# Computational notebook: editing a nanobody against UPF0102 protein CKL_1410

Target, UPF0102 protein CKL_1410 from *Clostridium kluyveri*: MHSFNKDIGSLGEDIAKNYLNQIGYTVLERNFRCKVGEIDIIGKDGDYICFIEVKSRYGKLYGNPCESVNYPKRLKIYKAANIYMLRKKLFKFNFRFDVIEIIFNTYNDVPSIKLIKDAFQI

Starting nanobody, numbered sequentially like the target: QVQLVESGGGLVQPGGRLRLSCAASGFTFSRSAMQWYRQSPGTERELVAAINWDGEVLDYGDSVKGRFTISRDNAKTTVYLEMNSLKPEDTATYYCSALANQRFYWGRGTQVTVSS

Structure prediction before any mutation:
Amino acid sequence: MHSFNKDIGSLGEDIAKNYLNQIGYTVLERNFRCKVGEIDIIGKDGDYICFIEVKSRYGKLYGNPCESVNYPKRLKIYKAANIYMLRKKLFKFNFRFDVIEIIFNTYNDVPSIKLIKDAFQI
Amino acid sequence: QVQLVESGGGLVQPGGRLRLSCAASGFTFSRSAMQWYRQSPGTERELVAAINWDGEVLDYGDSVKGRFTISRDNAKTTVYLEMNSLKPEDTATYYCSALANQRFYWGRGTQVTVSS
């Protein structure tokens, strides 16, 4: 269905991918899904495999605080991360969970980007 | 410090069975995924089986599916691998692995040799 503009979720994921590449991540995969959960972006930052949750929203200029990923979502992300690491044989790496927030505003085309490395642990 | 100690390996004839055990300590076992990997000389380590903290089996390697069963006992902090209908190609060093603290930990391994 294409009766809507590309929503800010999809646009935010594209922006997040490009930003992550710019700051030195290697983006390995997007929208990984398995029976136990799903992951928005999977990247590599040095010796870490990063499982990245993308949050997109409109916000004020001085912004809302980044909403934390709730426990049920964290558990699904953790389970999916385990599957990814095992399937890709990434047993030489440590992994972490990052959150990237894309905050659109109403006065220009330039979103604010807030990356929180190691945003939560299990 | 994390410790994983495998046992139960040995020499067995084709069609035989073995049960491997892995005693774990030094981390929160009840919140950690546990796995068995194996490696033959000249090959890379391959996943044999993986089990989540709640007892849900996450995967079996294609070559062992239907023959091997992973299980865990959280009270004893032990993970098991029941190996049935063993074949010569199952000959390998078997490693217990824990996915804890967002990284992999490894045991020293136990040798399984299937030979007539």

Every structure and every binding outcome below is computed, not measured, so each effect is a prediction drawn from models.

## 1. Ser32Val

The starting design is the first incumbent. Its Ser32, in CDR1, makes only slight contact with the target's Tyr78. The edit swaps a small polar side chain for a greasy one.

The Ser32Val variant should bind the target less tightly than the incumbent, by prediction, and is set aside. Val32 keeps no steady target contact. So little was there to lose that the contacts hardly explain the drop.

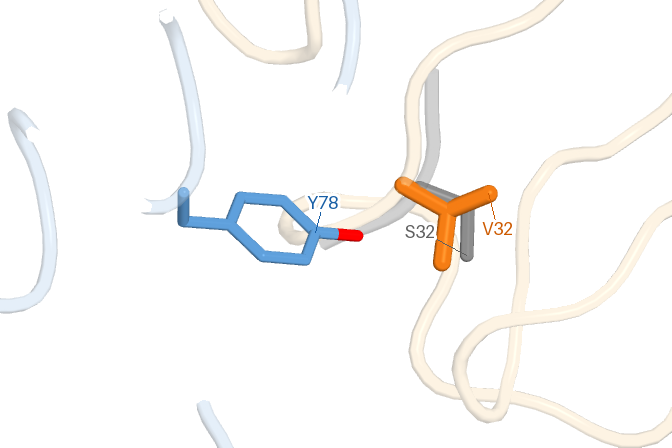
Close-up of Ser32Val beside the target's Tyr78, with the old side chain gray, the new one orange and the target blue. Only one of the repeated predictions is pictured each time, with dashes for its possible hydrogen bonds; only those that persist from model to model count as bonds in the text.

## 2. Trp53Phe

Trp53, in CDR2, lies against the target's helical Leu75, Tyr78 and Lys79. The edit keeps an aromatic ring but a smaller one.

The Trp53Phe variant binds the target better, probably, and becomes the incumbent. Phe53 covers the same three residues, while the binder's Asp54 gains a salt bridge with the target's Lys79. That added charge pairing may account for the gain.

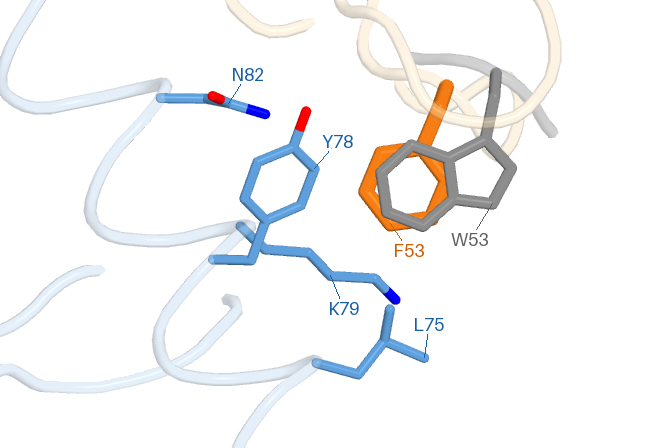
Close-up of Trp53Phe with the target's Leu75, Tyr78, Lys79 and Asn82.

## 3. Ser32Val

The CDR1 edit from the first trial returns, now alongside Phe53. Ser32 still only grazes the target's Tyr78.

Benchmarked against the incumbent, the Ser32Val variant ranked far lower for predicted binding; the incumbent stays. Val32 grazes Tyr78 just as serine did. Nearby, Arg31 gains a hydrogen bond to the target's Tyr71, but Asp54 loses its salt bridge with Lys79, a likely part of the cost.

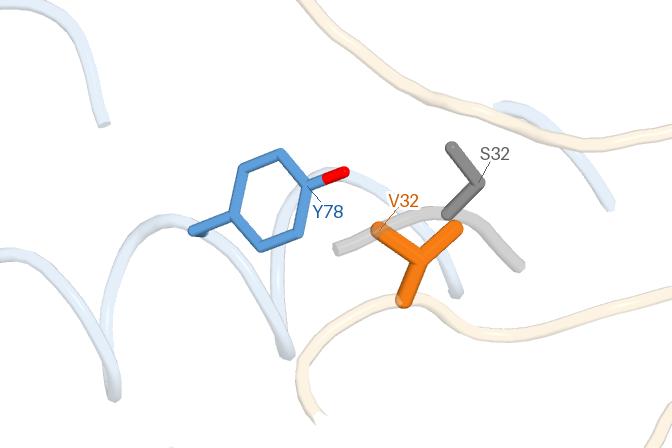
Close-up of Ser32Val, in the Phe53 background, with the target's Tyr78.

## 4. Arg31Asn

Arg31, in CDR1, gives a backbone hydrogen bond to the target's Tyr78 and rests its side chain on Ile122. Asparagine is shorter and uncharged.

Provided Arg31Asn is present, the binder's predicted hold on the target will loosen, so the edit is not kept. Asn31 only skims Leu75, Tyr78, Lys79 and Asn82. Phe53 lets go of Tyr78 and Asp54 of Lys79, though Leu99 gains packing on Leu86. The shorter side chain probably cannot replace arginine's reach.

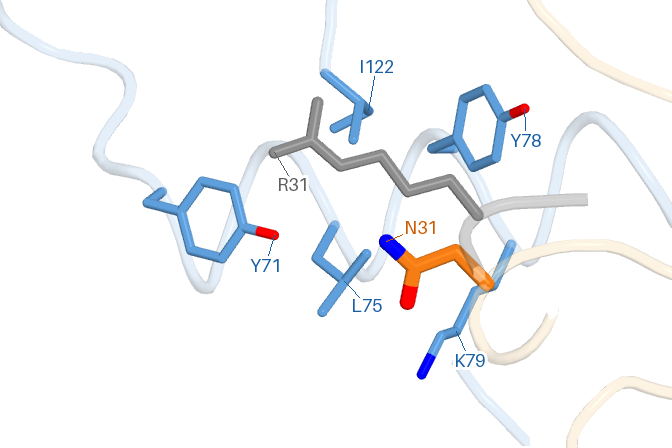
Close-up of Arg31Asn with the target's Tyr71, Leu75, Tyr78, Lys79 and Ile122.

## 5. Phe53Asn

Phe53, the CDR2 residue carried forward earlier, packs on the target's Leu75, Tyr78 and Lys79. Asparagine replaces its ring with a small polar group.

What Phe53Asn produces, where the target is concerned, is weaker predicted binding, and the incumbent remains. Asn53 holds no steady target contact. The likely reason is the loss of a broad nonpolar surface.

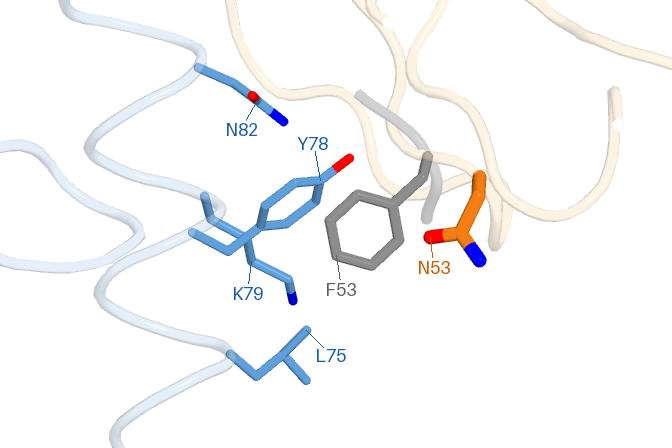
Close-up of Phe53Asn with the target's Leu75, Tyr78, Lys79 and Asn82.

## 6. Gln102Val

Gln102, in CDR3, pairs backbone to backbone with Phe95 on a target strand. Its side chain also hydrogen-bonds to Phe95's backbone and packs on Phe95 and Phe97.

The verdict on Gln102Val is greatly reduced predicted binding, and the edit is dropped. The model settles on no reliable placement, so no new contacts can be read. Valine's side chain cannot hydrogen-bond, which plausibly removes an important anchor.

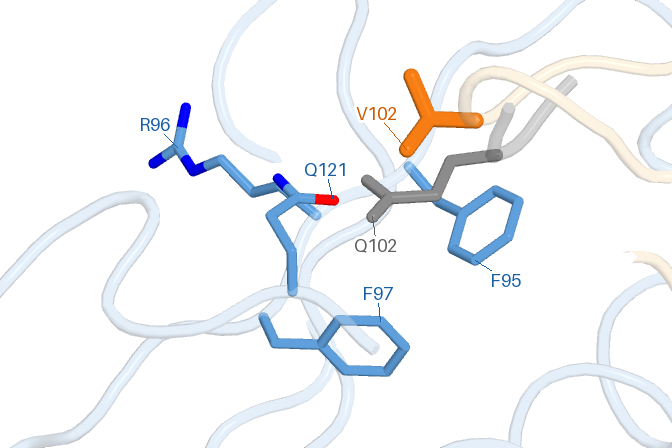
Close-up of Gln102Val with the target's Phe95, Arg96, Phe97 and Gln121.

## 7. Asn52Phe

Asn52, in CDR2 next to Phe53, hydrogen-bonds to the target's Asn82. The edit trades that polar group for an aromatic ring.

The Asn52Phe variant should bind the target far more tightly than the incumbent, by prediction, and takes its place. Phe52 packs on Leu75, Tyr78 and Lys79, and Phe53 now reaches Ile122. Tyr37 gains a hydrogen bond to Leu86's backbone, and Arg45's backbone one to Lys89; Arg31's backbone bond to Tyr78 goes. Added nonpolar burial probably outweighs the lost polar contacts.

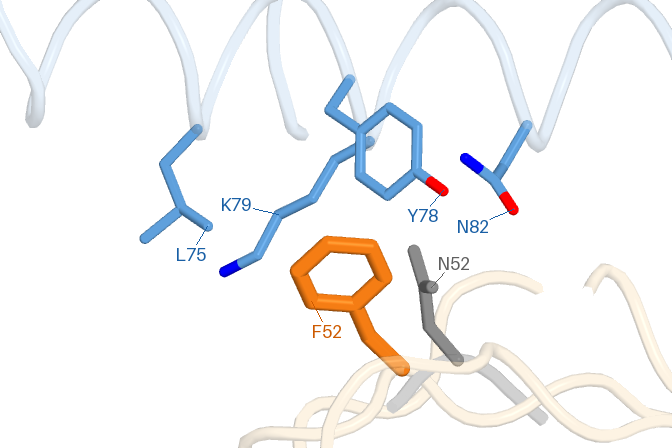
Close-up of Asn52Phe with the target's Leu75, Tyr78, Lys79 and Asn82.

## 8. Asp54Gly/Phe104His

Two edits arrive together. Asp54, in CDR2, has a salt bridge with the target's Lys79; Phe104, in CDR3, packs on Met85, Leu86, Leu90 and Phe91.

The Asp54Gly/Phe104His variant binds the target much worse, probably, and the incumbent stands. Gly54 touches nothing steadily, and His104 keeps only Phe91. Gln102 gains a hydrogen bond to Asp118, but the Tyr37 and Arg45 bonds to the target disappear. Lost charge pairing and lost greasy packing may both matter; the pair cannot be separated.

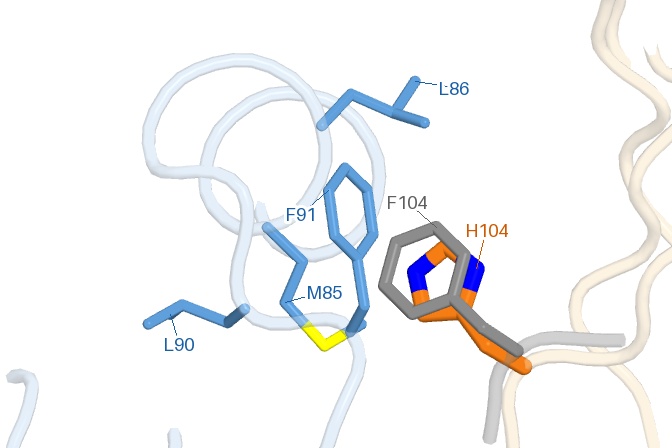
Close-up of Phe104His with the target's Met85, Leu86, Leu90 and Phe91.

## 9. Phe52Ile/Leu58Ile

Both edits fall in CDR2. Phe52 packs on the target's Leu75, Tyr78 and Lys79, and Leu58 on Val36, Lys79 and Ile83.

Benchmarked against the incumbent, the Phe52Ile/Leu58Ile variant ranked lower for predicted binding and is not kept. Ile52 packs on Ile83 alone, and Ile58 has no steady contact. Tyr37, Glu44 and Arg45 also lose their polar ties to the target. Isoleucine lacks phenylalanine's ring, a plausible contributor, but neither edit can be blamed alone.

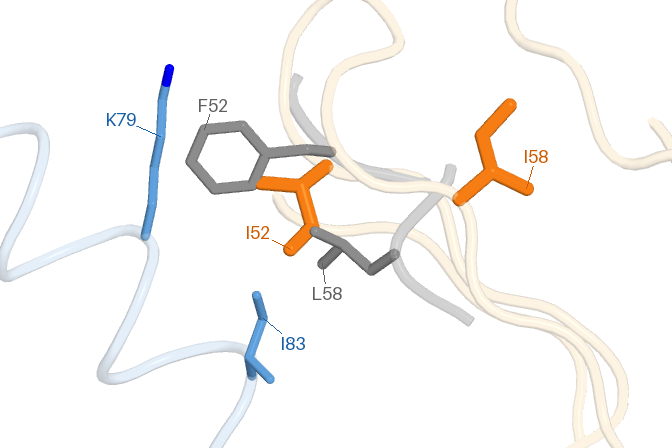
Close-up of Phe52Ile and Leu58Ile with the target's Lys79 and Ile83, the old binder laid onto the new pose.

## 10. Phe52Asn/Arg103Ser

Phe52 again packs on Leu75, Tyr78 and Lys79. Arg103, in CDR3, lightly meets the target's Phe93, Asn94 and Phe95. Both become small polar residues.

Provided Phe52Asn/Arg103Ser is present, the binder's predicted hold on the target will loosen greatly; the incumbent stays. Asn52 only skims Lys79 and Asn82, while Ser103 gains a hydrogen bond to Asn94. The missing ring at 52 is a likely factor, though the edits were not tested apart.

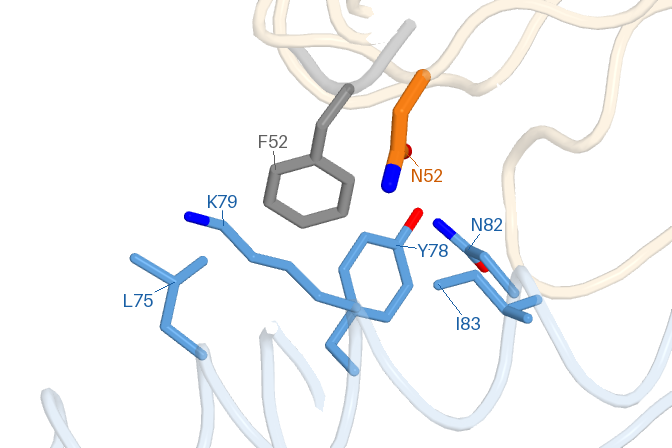
Close-up of Phe52Asn with the target's Leu75, Tyr78, Lys79, Asn82 and Ile83.

## 11. Leu58Tyr

Leu58, in CDR2, packs on the target's Val36, Lys79 and Ile83. Tyrosine is larger and carries a hydroxyl.

What Leu58Tyr produces, where the target is concerned, is weaker predicted binding, so leucine stays. Tyr58 packs on Ile83 and Leu86, but Phe52 leaves Tyr78, Phe53 leaves Ile122, and Tyr37 loses its bond to Leu86's backbone. The extra bulk may disturb its neighbors.

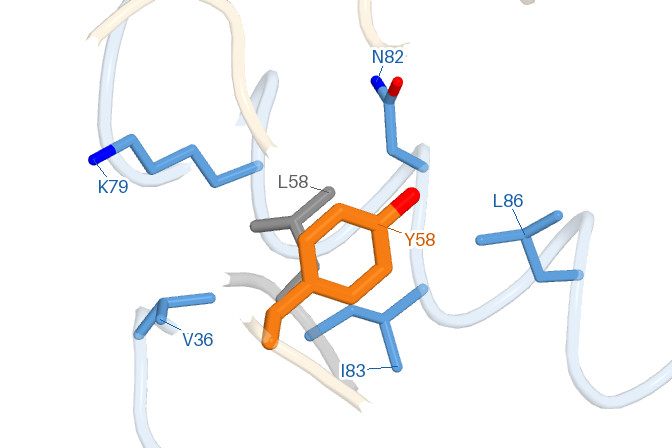
Close-up of Leu58Tyr with the target's Val36, Lys79, Asn82, Ile83 and Leu86.

## 12. Arg31Gln/Phe104Met

Arg31, in CDR1, now hydrogen-bonds to the backbone of the target's Ile122. Phe104, in CDR3, covers Met85, Leu86, Leu90 and Phe91.

The verdict on Arg31Gln/Phe104Met is greatly reduced predicted binding, and neither edit is carried forward. Gln31 makes no steady contact, Met104 keeps only Phe91, and Gln102 loses its backbone pairing with Phe95. Arginine's charge and phenylalanine's ring are both gone, so the blame stays shared.

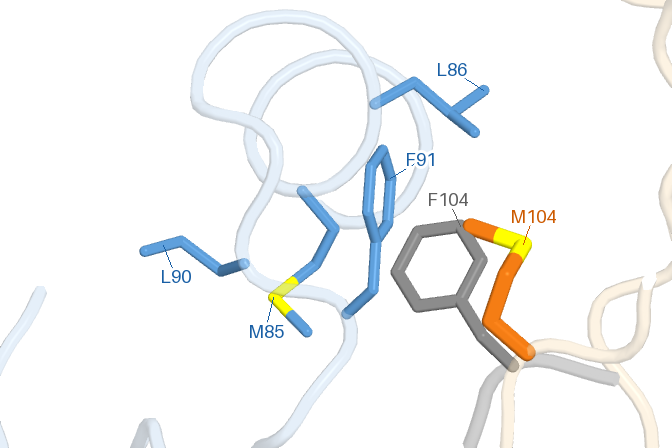
Close-up of Phe104Met with the target's Met85, Leu86, Leu90 and Phe91.

## 13. Asp54Tyr

Asp54, in CDR2, holds its salt bridge with the target's Lys79. The edit gives up the negative charge for an aromatic ring with a hydroxyl.

The Asp54Tyr variant should bind the target about as well as the incumbent, by prediction, which stays in place. Tyr54 hydrogen-bonds to Tyr71 and packs on Leu75. These new contacts probably offset the lost charge pairing.

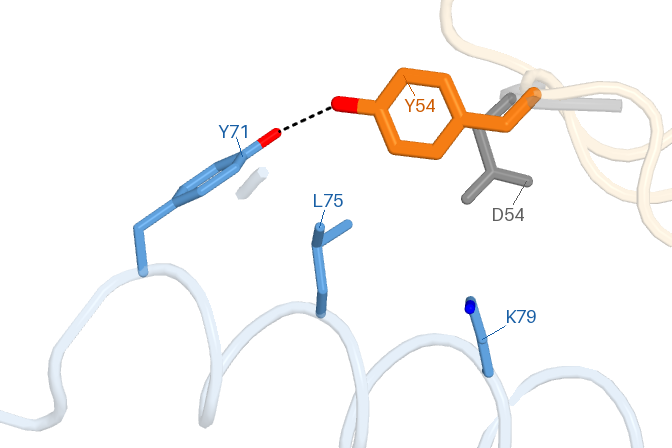
Close-up of Asp54Tyr with the target's Tyr71, Leu75 and Lys79.

## 14. Ser30Asp/Ala33Thr

Both edits sit in CDR1. Ser30 has no steady target contact, and Ala33 just brushes the target's Asn82.

The Ser30Asp/Ala33Thr variant binds the target better, probably, and becomes the incumbent. Asp30 still touches nothing steadily, while Thr33 hydrogen-bonds to Asn82. That bond is a reasonable explanation, but the two edits were never separated.

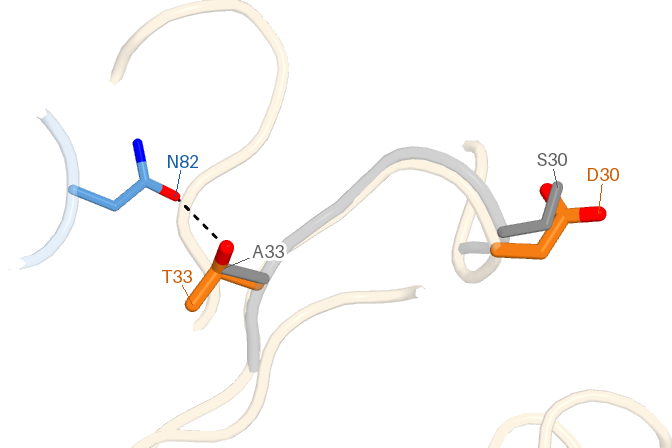
Close-up of Ala33Thr and Ser30Asp with the target's Asn82.

## 15. Leu58Asn/Leu99Lys

Leu58, in CDR2, packs on the target's Lys79 and Ile83; Leu99, in CDR3, on Asn82 and Leu86. Both edits replace greasy side chains with polar ones, and one adds a positive charge.

Benchmarked against the incumbent, the Leu58Asn/Leu99Lys variant ranked far lower for predicted binding and is rejected. Asn58 keeps Ile83, and Lys99 moves to Phe95. Gln102 loses both hydrogen bonds with Phe95. Polar groups probably suit this nonpolar surface poorly, though the edits' shares are unknown.

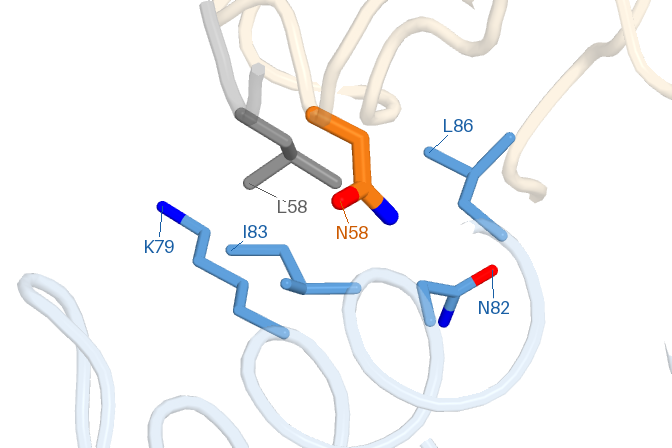
Close-up of Leu58Asn with the target's Lys79, Asn82, Ile83 and Leu86.

## 16. Phe104Leu

Phe104 is edited alone this time. It packs on the target's Met85, Leu86, Leu90 and Phe91, and leucine is greasy but smaller, with no ring.

Provided Phe104Leu is present, the binder's predicted hold on the target will loosen greatly, so phenylalanine stays. Leu104 keeps only Phe91, Leu99 leaves Leu86, and Gln102's backbone pairing with Phe95 is lost. Greasiness without the ring's size seems insufficient.

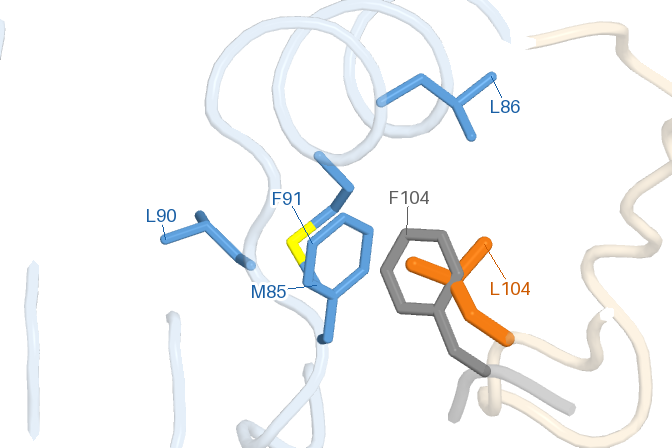
Close-up of Phe104Leu with the target's Met85, Leu86, Leu90 and Phe91.

## 17. Thr33Asn

Thr33, in CDR1, hydrogen-bonds to the target's Asn82. Asparagine is also polar, but larger.

What Thr33Asn produces, where the target is concerned, is far weaker predicted binding, and the incumbent remains. Asn33 keeps the bond to Asn82, yet Leu47 and Leu99 both leave Leu86, and Phe53 leaves Ile122. The larger side chain may disturb the surrounding packing.

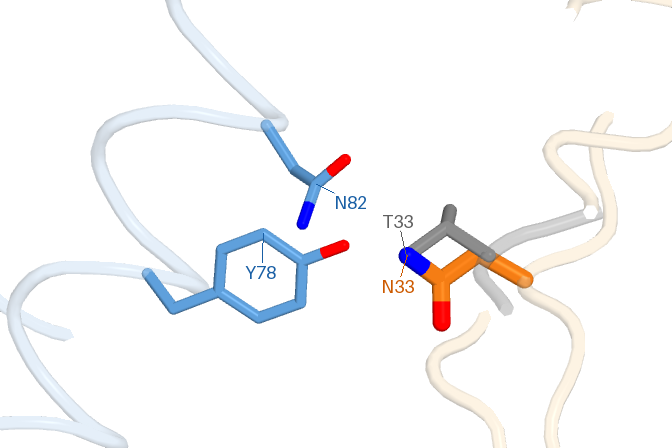
Close-up of Thr33Asn with the target's Tyr78 and Asn82.

## 18. Arg103Tyr

Arg103, in CDR3, lightly touches the target's Phe93, Asn94 and Phe95. Tyrosine swaps its charge for a ring.

The verdict on Arg103Tyr is essentially unchanged predicted binding, so the incumbent is kept. Tyr103 skims Asn94. Leu99 shifts from Leu86 to Phe95, Gln102 loses its backbone pairing with Phe95, and Phe104 leaves Leu90. These losses do not explain the level result.

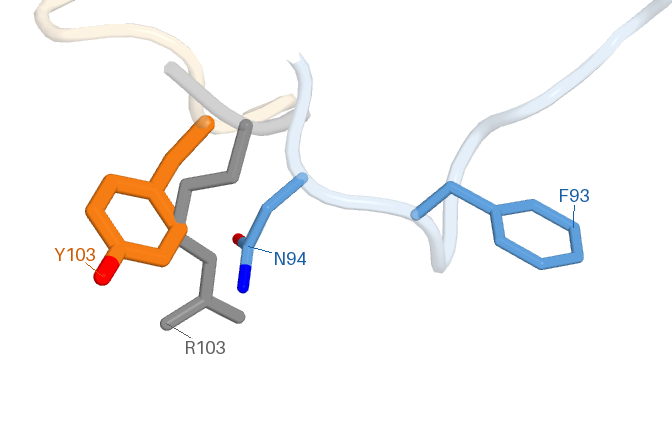
Close-up of Arg103Tyr with the target's Phe93 and Asn94.

## 19. Arg103Leu

The same arginine, with the same light contacts, now becomes leucine, which is greasy and uncharged.

The Arg103Leu variant should bind the target about as well as the incumbent, by prediction, and does not replace it. Leu103 also skims Asn94, and the shifts at Leu99, Gln102 and Phe104 recur, with Glu56 now packing on Val36. Position 103 probably contributes little directly.

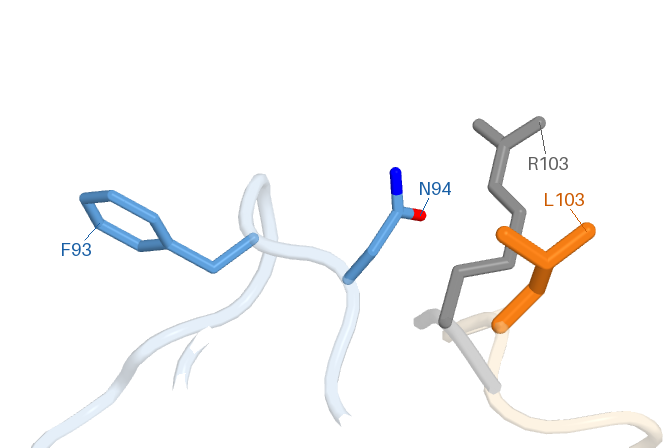
Close-up of Arg103Leu with the target's Phe93 and Asn94.

## The final design

The last incumbent is the overall best, carrying Ser30Asp, Ala33Thr, Asn52Phe and Trp53Phe. It is predicted to bind far better than the starting design.

Final nanobody: QVQLVESGGGLVQPGGRLRLSCAASGFTFDRSTMQWYRQSPGTERELVAAIFFDGEVLDYGDSVKGRFTISRDNAKTTVYLEMNSLKPEDTATYYCSALANQRFYWGRGTQVTVSS

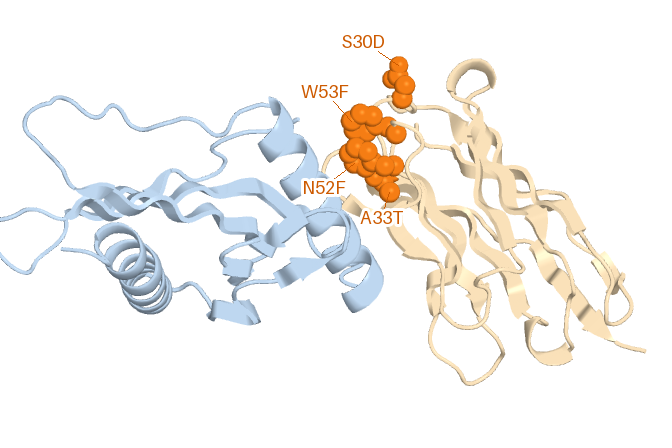
The whole final complex, with the target pale blue, the binder pale orange and the side chains that differ from the start as orange spheres.

## What this target wants from a binder

The predictions favor aromatic side chains in CDR2 over the target's helical Leu75, Tyr78 and Lys79. Phenylalanine suits position 53, where asparagine fares worse, and it brings a large gain at 52. Leucine is the best residue tried at 58; only tyrosine was tested there alone.

In CDR3, Phe104 belongs over Met85, Leu86, Leu90 and Phe91: leucine alone is costly, and histidine and methionine fail in company. Gln102 should stay, for its hydrogen bonds to the strand at Phe95. Leu99 fits the greasy surface, though lysine was tried there only alongside another edit.

In CDR1, the predictions favor keeping Ser32 and Arg31, and threonine rather than asparagine at 33; whether Asp30 helps is unresolved. Position 54 accepts either an acid facing Lys79 or a tyrosine, and 103 tolerates tyrosine or leucine.

What to avoid is small polar replacements at the greasy CDR2 contacts, shrinking Phe104, and judging an edit by one retained hydrogen bond while the packing around it comes apart.